The site on this Mth938-like domain-containing protein from Pseudomonadota posed a mixed chemical problem. It offered strand backbone available for hydrogen bonding, glycines with no side chain to grip, and hydrophobic residues interspersed with charges of both signs. A nanobody (VHH) had to match all of these with its three CDR loops.

Target sequence: MGMQITQHKPDTPFVIRGYDERSVRLPERELTASFILSAEQLIEDWPPRQVTDLTLDSLAPVFERQPEVVILATGARAIFPRAQLRAEFGSRGIGLEVMAIGAACRTFNVLVSEGRRAVIAVLFP

Starting nanobody: QVQLVETGGGLVQAGGSLRLSCAASGSTSRLIAMGWFRQAPGKEREFVATIRRLVDSTYYADSVKGRFTISRDNGKNMVYLQMHSLKPEDTAIYYCAADFVFSDDPNEDWDYWGQGTQVTVSS

The two are predicted to dock like this:
């Protein structure tokens, strides 16, 4: 289960072009497995498939980006991680919001367009 | 570090209205949740209202639903509590709180707190 990392040049950031409950579309590719995305980097085949799979180890790639805000997309509706994991974001000074995938994708694009250091982490079964 | 400063408290007659403001400063771009709590003399601090900064969602304690409205400005660094139909039991110190993480249990610990502003509702 190797994660695949794709780096993008700083002046051509990743933008989400479309979404549904089973996929997210970027320029020139479609993502159907869980992933982590920032303006500069895409991490594909992220192992967690649901919120209860999340661990500090699985979130390490998110924390390594040192984002201002993380948007966790949990599918059709928001499903909040357990309190222990939420506290880890707080202790690192990282904002965490949990959203359904549509709101998450739209919010990520807005934050990136504003030049903010946002990460979206999308869980797919 | 985040600092929170409340303003707008004071003395008001029962049935009156008052608006509280909370200004956040410091590392505010990371804040996800802001809210209001209150503490009456001899009582525990209790939840009043919370608002999410990235999602259009607000939450209220049952005791204030329909009378109080929480809102935020476009900059997301100001939060307001509009209070109507005030009762003597609303008398308390009102605290602004903020957190980097929204919780669906508003009684969980919050990371940042203001100094509080006194609201006194006279009969």
């Amino acid at each position: 289960m190797g994660m695949q990392i794709t780096q993008h040049k700083p002046d051509t950031p990743f933008v989400i072009r479309g979404y549904d409950e089973r996929s997210v579309r970027l320029p020139e590719r479609e993502l159907t497995a869980s992933f982590i995305l920032s303006a500069e980097q895409l991490i594909e085949d992220w192992p967690p498939r649901q919120v209860t799979d999340l661990t500090l180890d699985s979130l390490a790639p998110v924390f390594e980006r040192q984002p201002e805000v993380v948007i966790l997309a949990t599918g059709a509706r928001a499903i909040f991680p357990r309190a222990q994991l939420r506290a880890e974001f707080g202790s690192r000074g990282i904002g965490l919001e949990v959203m359904a995938i549509g709101a998450a994708c739209r919010t990520f694009n807005v934050l990136v367009s504003e030049g903010r250091r946002a990460v979206i982490a999308v869980l797919f079964p | 570090q985040v600092q929170l400063v409340e303003t707008g408290g004071g003395l008001v007659q029962a049935g009156g209205s008052l608006r509280l403001s909370c200004a956040a400063s410091g590392s505010t771009s990371r804040l996800i949740a802001m809210g209001w709590f209150r503490q009456a003399p001899g009582k525990e601090r209790e939840f009043v209202a919370t608002i999410r900064r990235l999602v259009d969602s607000t939450y209220y304690a049952d005791s204030v639903k329909g009378r109080f409205t929480i809102s935020r400005d476009n900059g997301k660094n100001m939060v307001y509590l509009q209070m109507h139909s005030l009762k003597p039991e609303d008398t308390a110190i009102y605290y602004c709180a903020a957190d980097f993480v929204f919780s669906d249990d508003p009684n969980e610990d919050w990371d940042y707190w203001g100094q509080g502003t006194q609201v006194t509702v006279s009969s």

All structures and outcomes here were computed rather than measured, and real binding may differ. Residues are numbered sequentially along each chain, without an antibody numbering scheme. Each variant was built on and compared with the best design so far, called the reference.

## Variant 1: S29A, F100Y, V101P

Together, S29A in CDR1 and F100Y and V101P in CDR3 were predicted to destabilize the complex strongly. In the starting nanobody, Ser29 made a backbone hydrogen bond to target Arg116. Binder Phe100 lay over target Gly90 and Gly93 and paired its backbone with target Leu96, while Val101 touched the target's Arg86, Phe89 and Leu96. The variant could not be placed reliably. Proline may have distorted the backbone pairing, but its effect was not isolated.

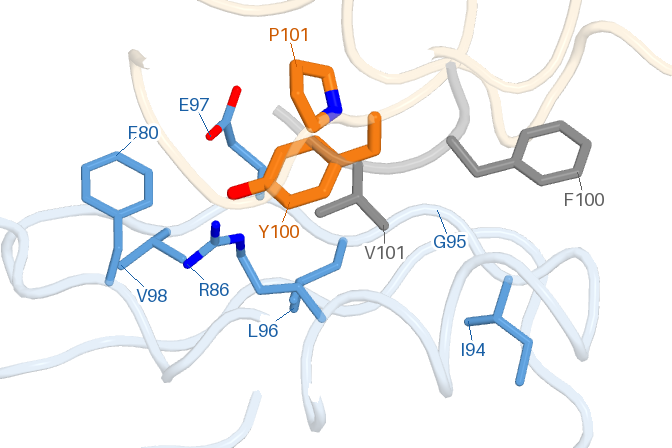
F100Y and V101P laid onto the reference pose near target Arg86 and Leu96, with old side chains gray, new ones orange and target residues blue. In every panel, a dashed line is a polar contact in that particular model; the description keeps to bonds found in a majority of the models.

## Variant 2: I32V

The CDR1 mutation I32V was predicted to stabilize the complex, and this variant became the reference. Valine, one carbon smaller, kept isoleucine's contacts with target Gly95, Leu96 and Glu97. Elsewhere, binder Phe102 gained a backbone-to-backbone hydrogen bond with target Leu96, and binder Val55 lost contact with target Glu97. The smaller side chain may have let CDR3 settle against the target strand.

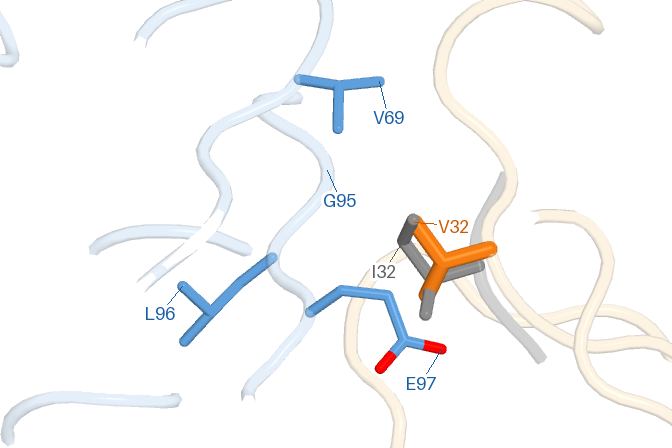
I32V beside target Val69, Gly95, Leu96 and Glu97.

## Variant 3: S29L

S29L gave a less stable predicted complex and was set aside. In the reference, binder Ser29 hydrogen-bonded to target Glu68, in addition to its backbone bond to target Arg116. Leucine kept only the backbone bond. The likely cost was giving up a hydroxyl suited to a carboxylate without gaining any packing in this setting.

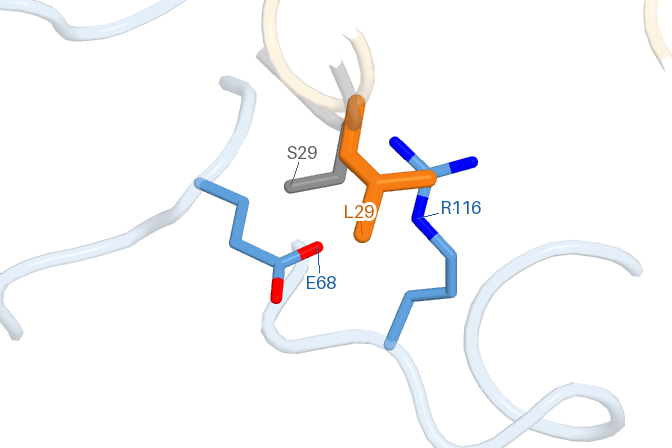
S29L beside target Glu68 and Arg116.

## Variant 4: F100L, F102L, E108T

A large destabilization was predicted for the CDR3 mutations F100L, F102L and E108T. Both binder phenylalanines had paired their backbones with target Leu96, the first resting on target Gly93 and the second on target Phe80 and Glu97. Binder Glu108 had formed a salt bridge with target Arg86. Two rings and a charge were removed at once, and no dependable pose emerged to show which loss mattered.

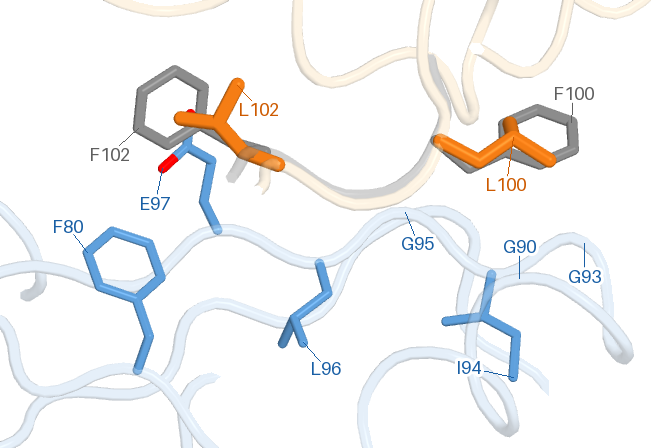
F100L and F102L laid onto the reference pose near target Phe80, Gly93 and Leu96.

## Variant 5: S29L, R30S, R52S

Combining S29L and R30S in CDR1 with R52S in CDR2 was predicted to stabilize the complex greatly. All three were carried forward with I32V as the new reference.

Binder Leu29 kept the backbone bond to target Arg116 and now also lay against that residue and target Glu68. Binder Arg30 had touched target Glu68 and bonded to the backbone of target Gly93, but sat near the like charge of target Arg117. Serine removed that charge and hydrogen-bonded to the backbones of both Glu68 and Gly93. Binder Arg52 had made a salt bridge with target Glu97 and a hydrogen bond to the backbone of target Val98; Ser52 simply hydrogen-bonded to Glu97.

Other contacts shifted too. Binder Val32 traded target Glu97 for Val69, binder Phe100 reached target Ile94, and binder Ser103 replaced Phe102 against target Phe80. The salt bridge from binder Glu108 to target Arg86 was lost. Relief of repulsion and a closer fit of the small serines could explain the gain, though neither serine was tested alone. Since S29L by itself had been unfavorable, its effect may have depended on its neighbors.

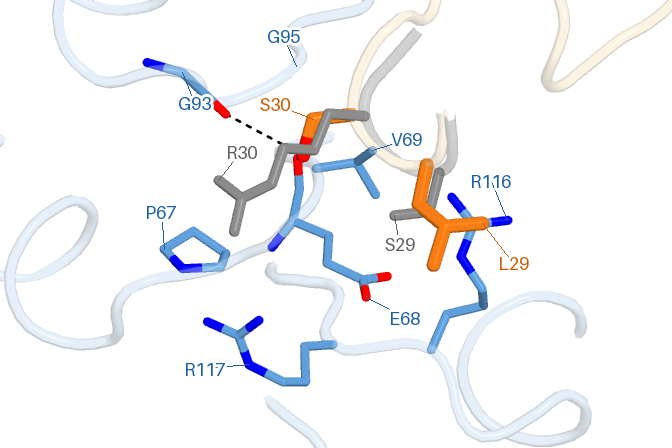
R30S and S29L near target Glu68, Gly93, Arg116 and Arg117.

## Variant 6: F102Y, S103P, D111A

With F102Y, S103P and D111A in CDR3, the complex was predicted to be far less stable. Binder Phe102 had bonded to the backbone of target Leu96 and leaned on target Glu97. Binder Ser103 had touched target Phe80, whereas Asp111 only grazed target Gly90. The variant's placement was uncertain. Either the added hydroxyl or a proline beside the paired backbone could have disturbed the loop.

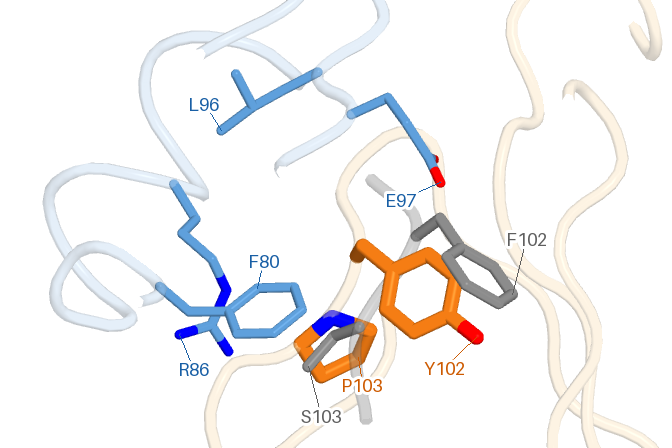
F102Y and S103P near target Phe80, Arg86, Leu96 and Glu97.

## Variant 7: L29I, F102I, D111Q

L29I, F102I and D111Q were jointly predicted to destabilize the complex severely. Binder Ile29 still touched target Glu68 and Arg116 but lost the backbone bond to the latter. Binder Ile102 only brushed target Phe80 and Leu96, without phenylalanine's backbone pairing. Binder Gln111 made no consistent contact, while Ser103 gained one with target Arg86. Isoleucine branches close to the main chain, which may have disfavored both lost hydrogen bonds.

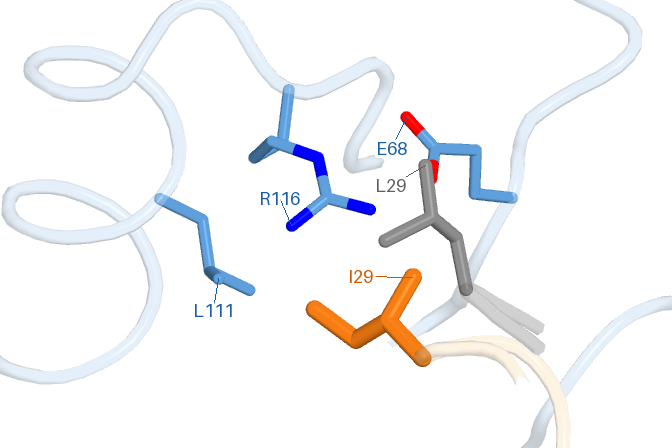
L29I beside target Glu68, Leu111 and Arg116.

## Variant 8: L29I, F100L, F102W

Predicted stability fell sharply with L29I, F100L and F102W. In the reference, binder Leu29 rested on target Glu68 and Arg116, and the two phenylalanines held CDR3 along the target strand at Leu96. No reliable pose was found for the variant. Shrinking one CDR3 side chain while enlarging the other may have spoiled that fit, although the CDR1 mutation could also have contributed.

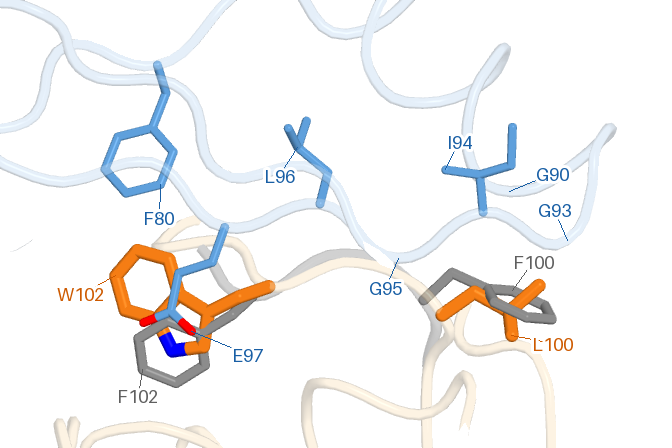
F100L and F102W laid onto the reference pose near target Phe80, Gly93, Leu96 and Glu97.

## Variant 9: V55Y

On its own, V55Y in CDR2 was predicted to destabilize the complex strongly. Binder Val55 had sat against target Met99 and Thr107, where a strand meets a helix. Tyrosine's contacts could not be established, but its long, polar-tipped ring was probably too large for a spot that suited a compact nonpolar group.

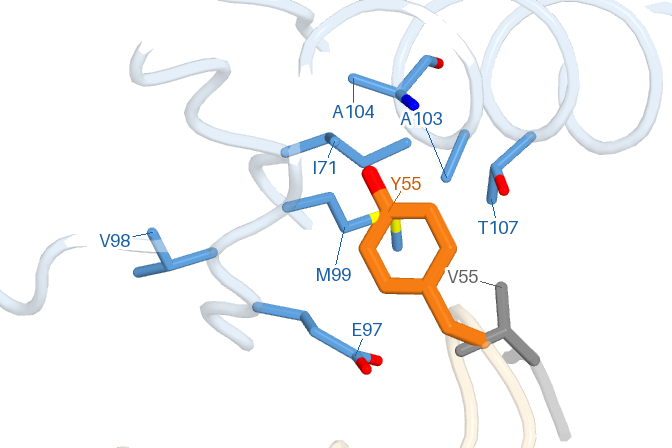
V55Y laid onto the reference pose near target Met99, Ala103, Ala104 and Thr107.

## Variant 10: L29Y, S30I, F102I

The combination of L29Y, S30I and F102I left the modelled complex much less stable. Binder Leu29 had fitted against target Glu68 and Arg116, Ser30 had bonded to the target backbone at Glu68 and Gly93, and Phe102 had paired with target Leu96. The new arrangement was unresolved. Isoleucine cannot replace serine's side-chain hydrogen bonds, which was one plausible cause among the three mutations.

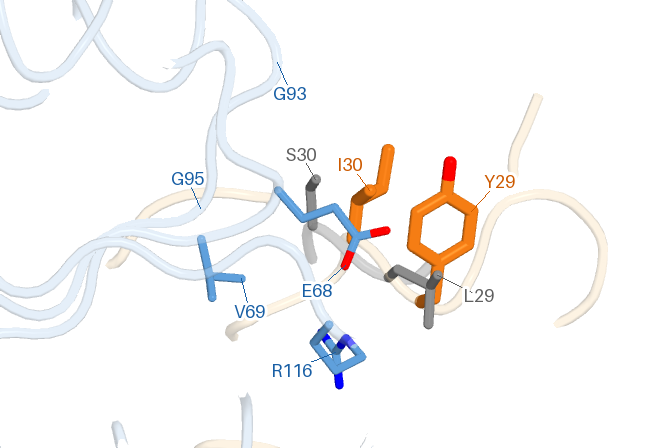
L29Y and S30I laid onto the reference pose near target Glu68, Gly93 and Arg116.

## Variant 11: S30T

S30T was predicted to cause a large destabilization. Binder Ser30 had bridged the backbones of target Glu68 and Gly93, and with threonine the nanobody had no well-defined placement. Because threonine keeps the hydroxyl, the result suggested that its extra methyl group either did not fit or turned the hydroxyl away from its partners.

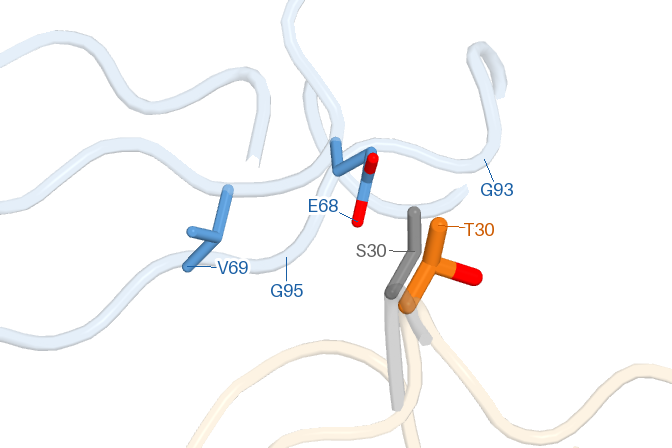
S30T beside target Glu68, Val69, Gly93 and Gly95.

## Variant 12: L29S, L54G, S103G

L29S, L54G and S103G, one in each CDR, were predicted to destabilize the complex greatly. Binder Leu29 had contacted target Glu68 and Arg116, Leu54 had covered target Glu97 and Met99, and Ser103 had met target Phe80. No trustworthy pose remained. Each mutation removed packing surface, and the two glycines may also have loosened their loops.

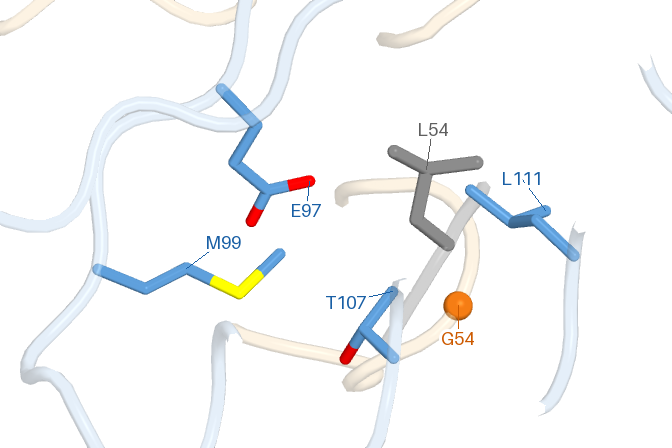
L54G laid onto the reference pose near target Glu97, Met99, Thr107 and Leu111.

## Variant 13: L54G

Tested singly, L54G also gave a far less stable predicted complex. Glycine left no side chain to cover target Glu97 and Met99, and the nanobody could not be positioned with confidence. This mutation was therefore enough for a large loss, probably through missing hydrophobic contact or greater CDR2 flexibility. That did not show the other two mutations in variant 12 to be harmless.

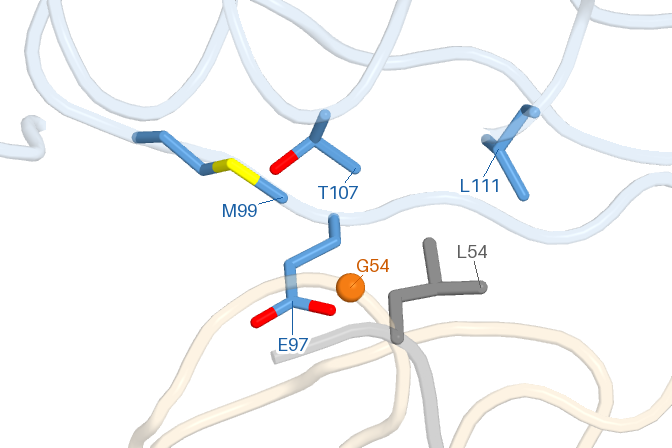
L54G as a single mutation, laid onto the reference pose near target Glu97 and Met99.

## Variant 14: F100L

The prediction for F100L alone was a strong destabilization. Binder Phe100 had spread over target Gly90, Gly93 and Ile94 while its backbone bonded to target Leu96; leucine's contacts were unresolved. Glycines leave the main chain exposed, and a flat ring may cover such a surface better than a branched side chain. This mutation could have accounted for much of the loss in variants 4 and 8.

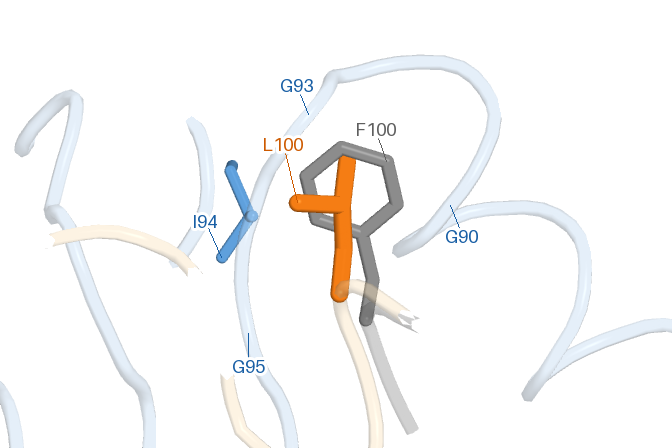
F100L laid onto the reference pose near target Gly90, Gly93, Ile94 and Gly95.

## Variant 15: F102T

F102T was predicted to destabilize the complex severely. Binder Thr102 kept the backbone bond with target Leu96 but lost phenylalanine's contact with target Glu97. Binder Val32 also parted from target Val69, and binder Ser103 from target Phe80. Backbone pairing thus appeared insufficient by itself, and the ring may have helped to seat both CDR1 and CDR3.

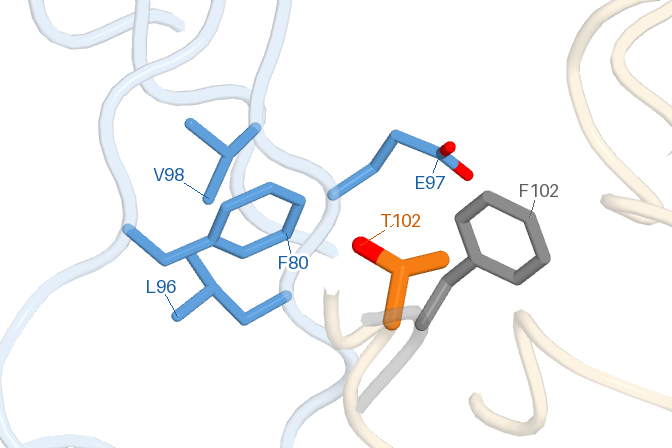
F102T beside target Phe80, Leu96, Glu97 and Val98.

## The resulting design

Variant 5 was the best design overall. It carried S29L, R30S, I32V and R52S, had a confidently modelled interface, and was predicted to form a far more stable complex than the starting nanobody.

Final sequence: QVQLVETGGGLVQAGGSLRLSCAASGSTLSLVAMGWFRQAPGKEREFVATISRLVDSTYYADSVKGRFTISRDNGKNMVYLQMHSLKPEDTAIYYCAADFVFSDDPNEDWDYWGQGTQVTVSS

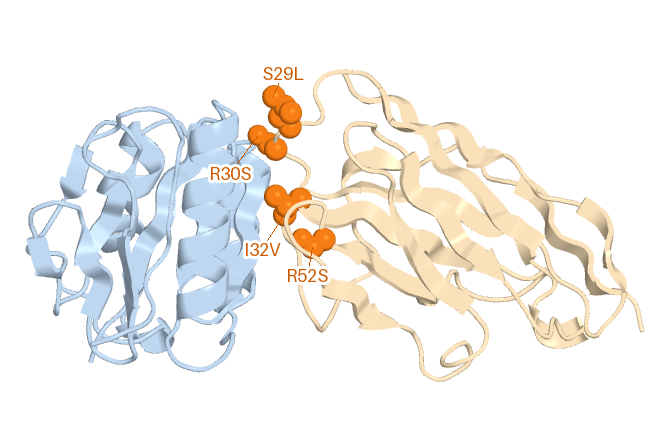
The whole final complex, with the target pale blue, the binder pale orange and the side chains changed by S29L, R30S, I32V and R52S as orange spheres.

## What the predictions favored

The predictions favored a binder that hydrogen-bonded to the target's backbone and packed closely around those bonds. In CDR3, this meant phenylalanines at 100 and 102, both paired with target Leu96, with Val101 between them against target Arg86. In CDR1, it meant serine at 30 to reach the target backbone, valine at 32, and leucine at 29 when accompanied by the serines at 30 and 52. In CDR2, Ser52 supplied a small polar partner for target Glu97, while the nonpolar Leu54 and Val55 covered target Met99.

The clearest changes to avoid, each tested alone, were a methyl branch at binder position 30, glycine at 54, tyrosine at 55, leucine at 100 and threonine at 102. Prolines in CDR3 and a positive charge near target Arg117 also looked unfavorable, though only from combined mutations. Salt bridges seemed less important than close fit, since the best design gave up those to target Glu97 and Arg86 and still gained greatly in predicted stability.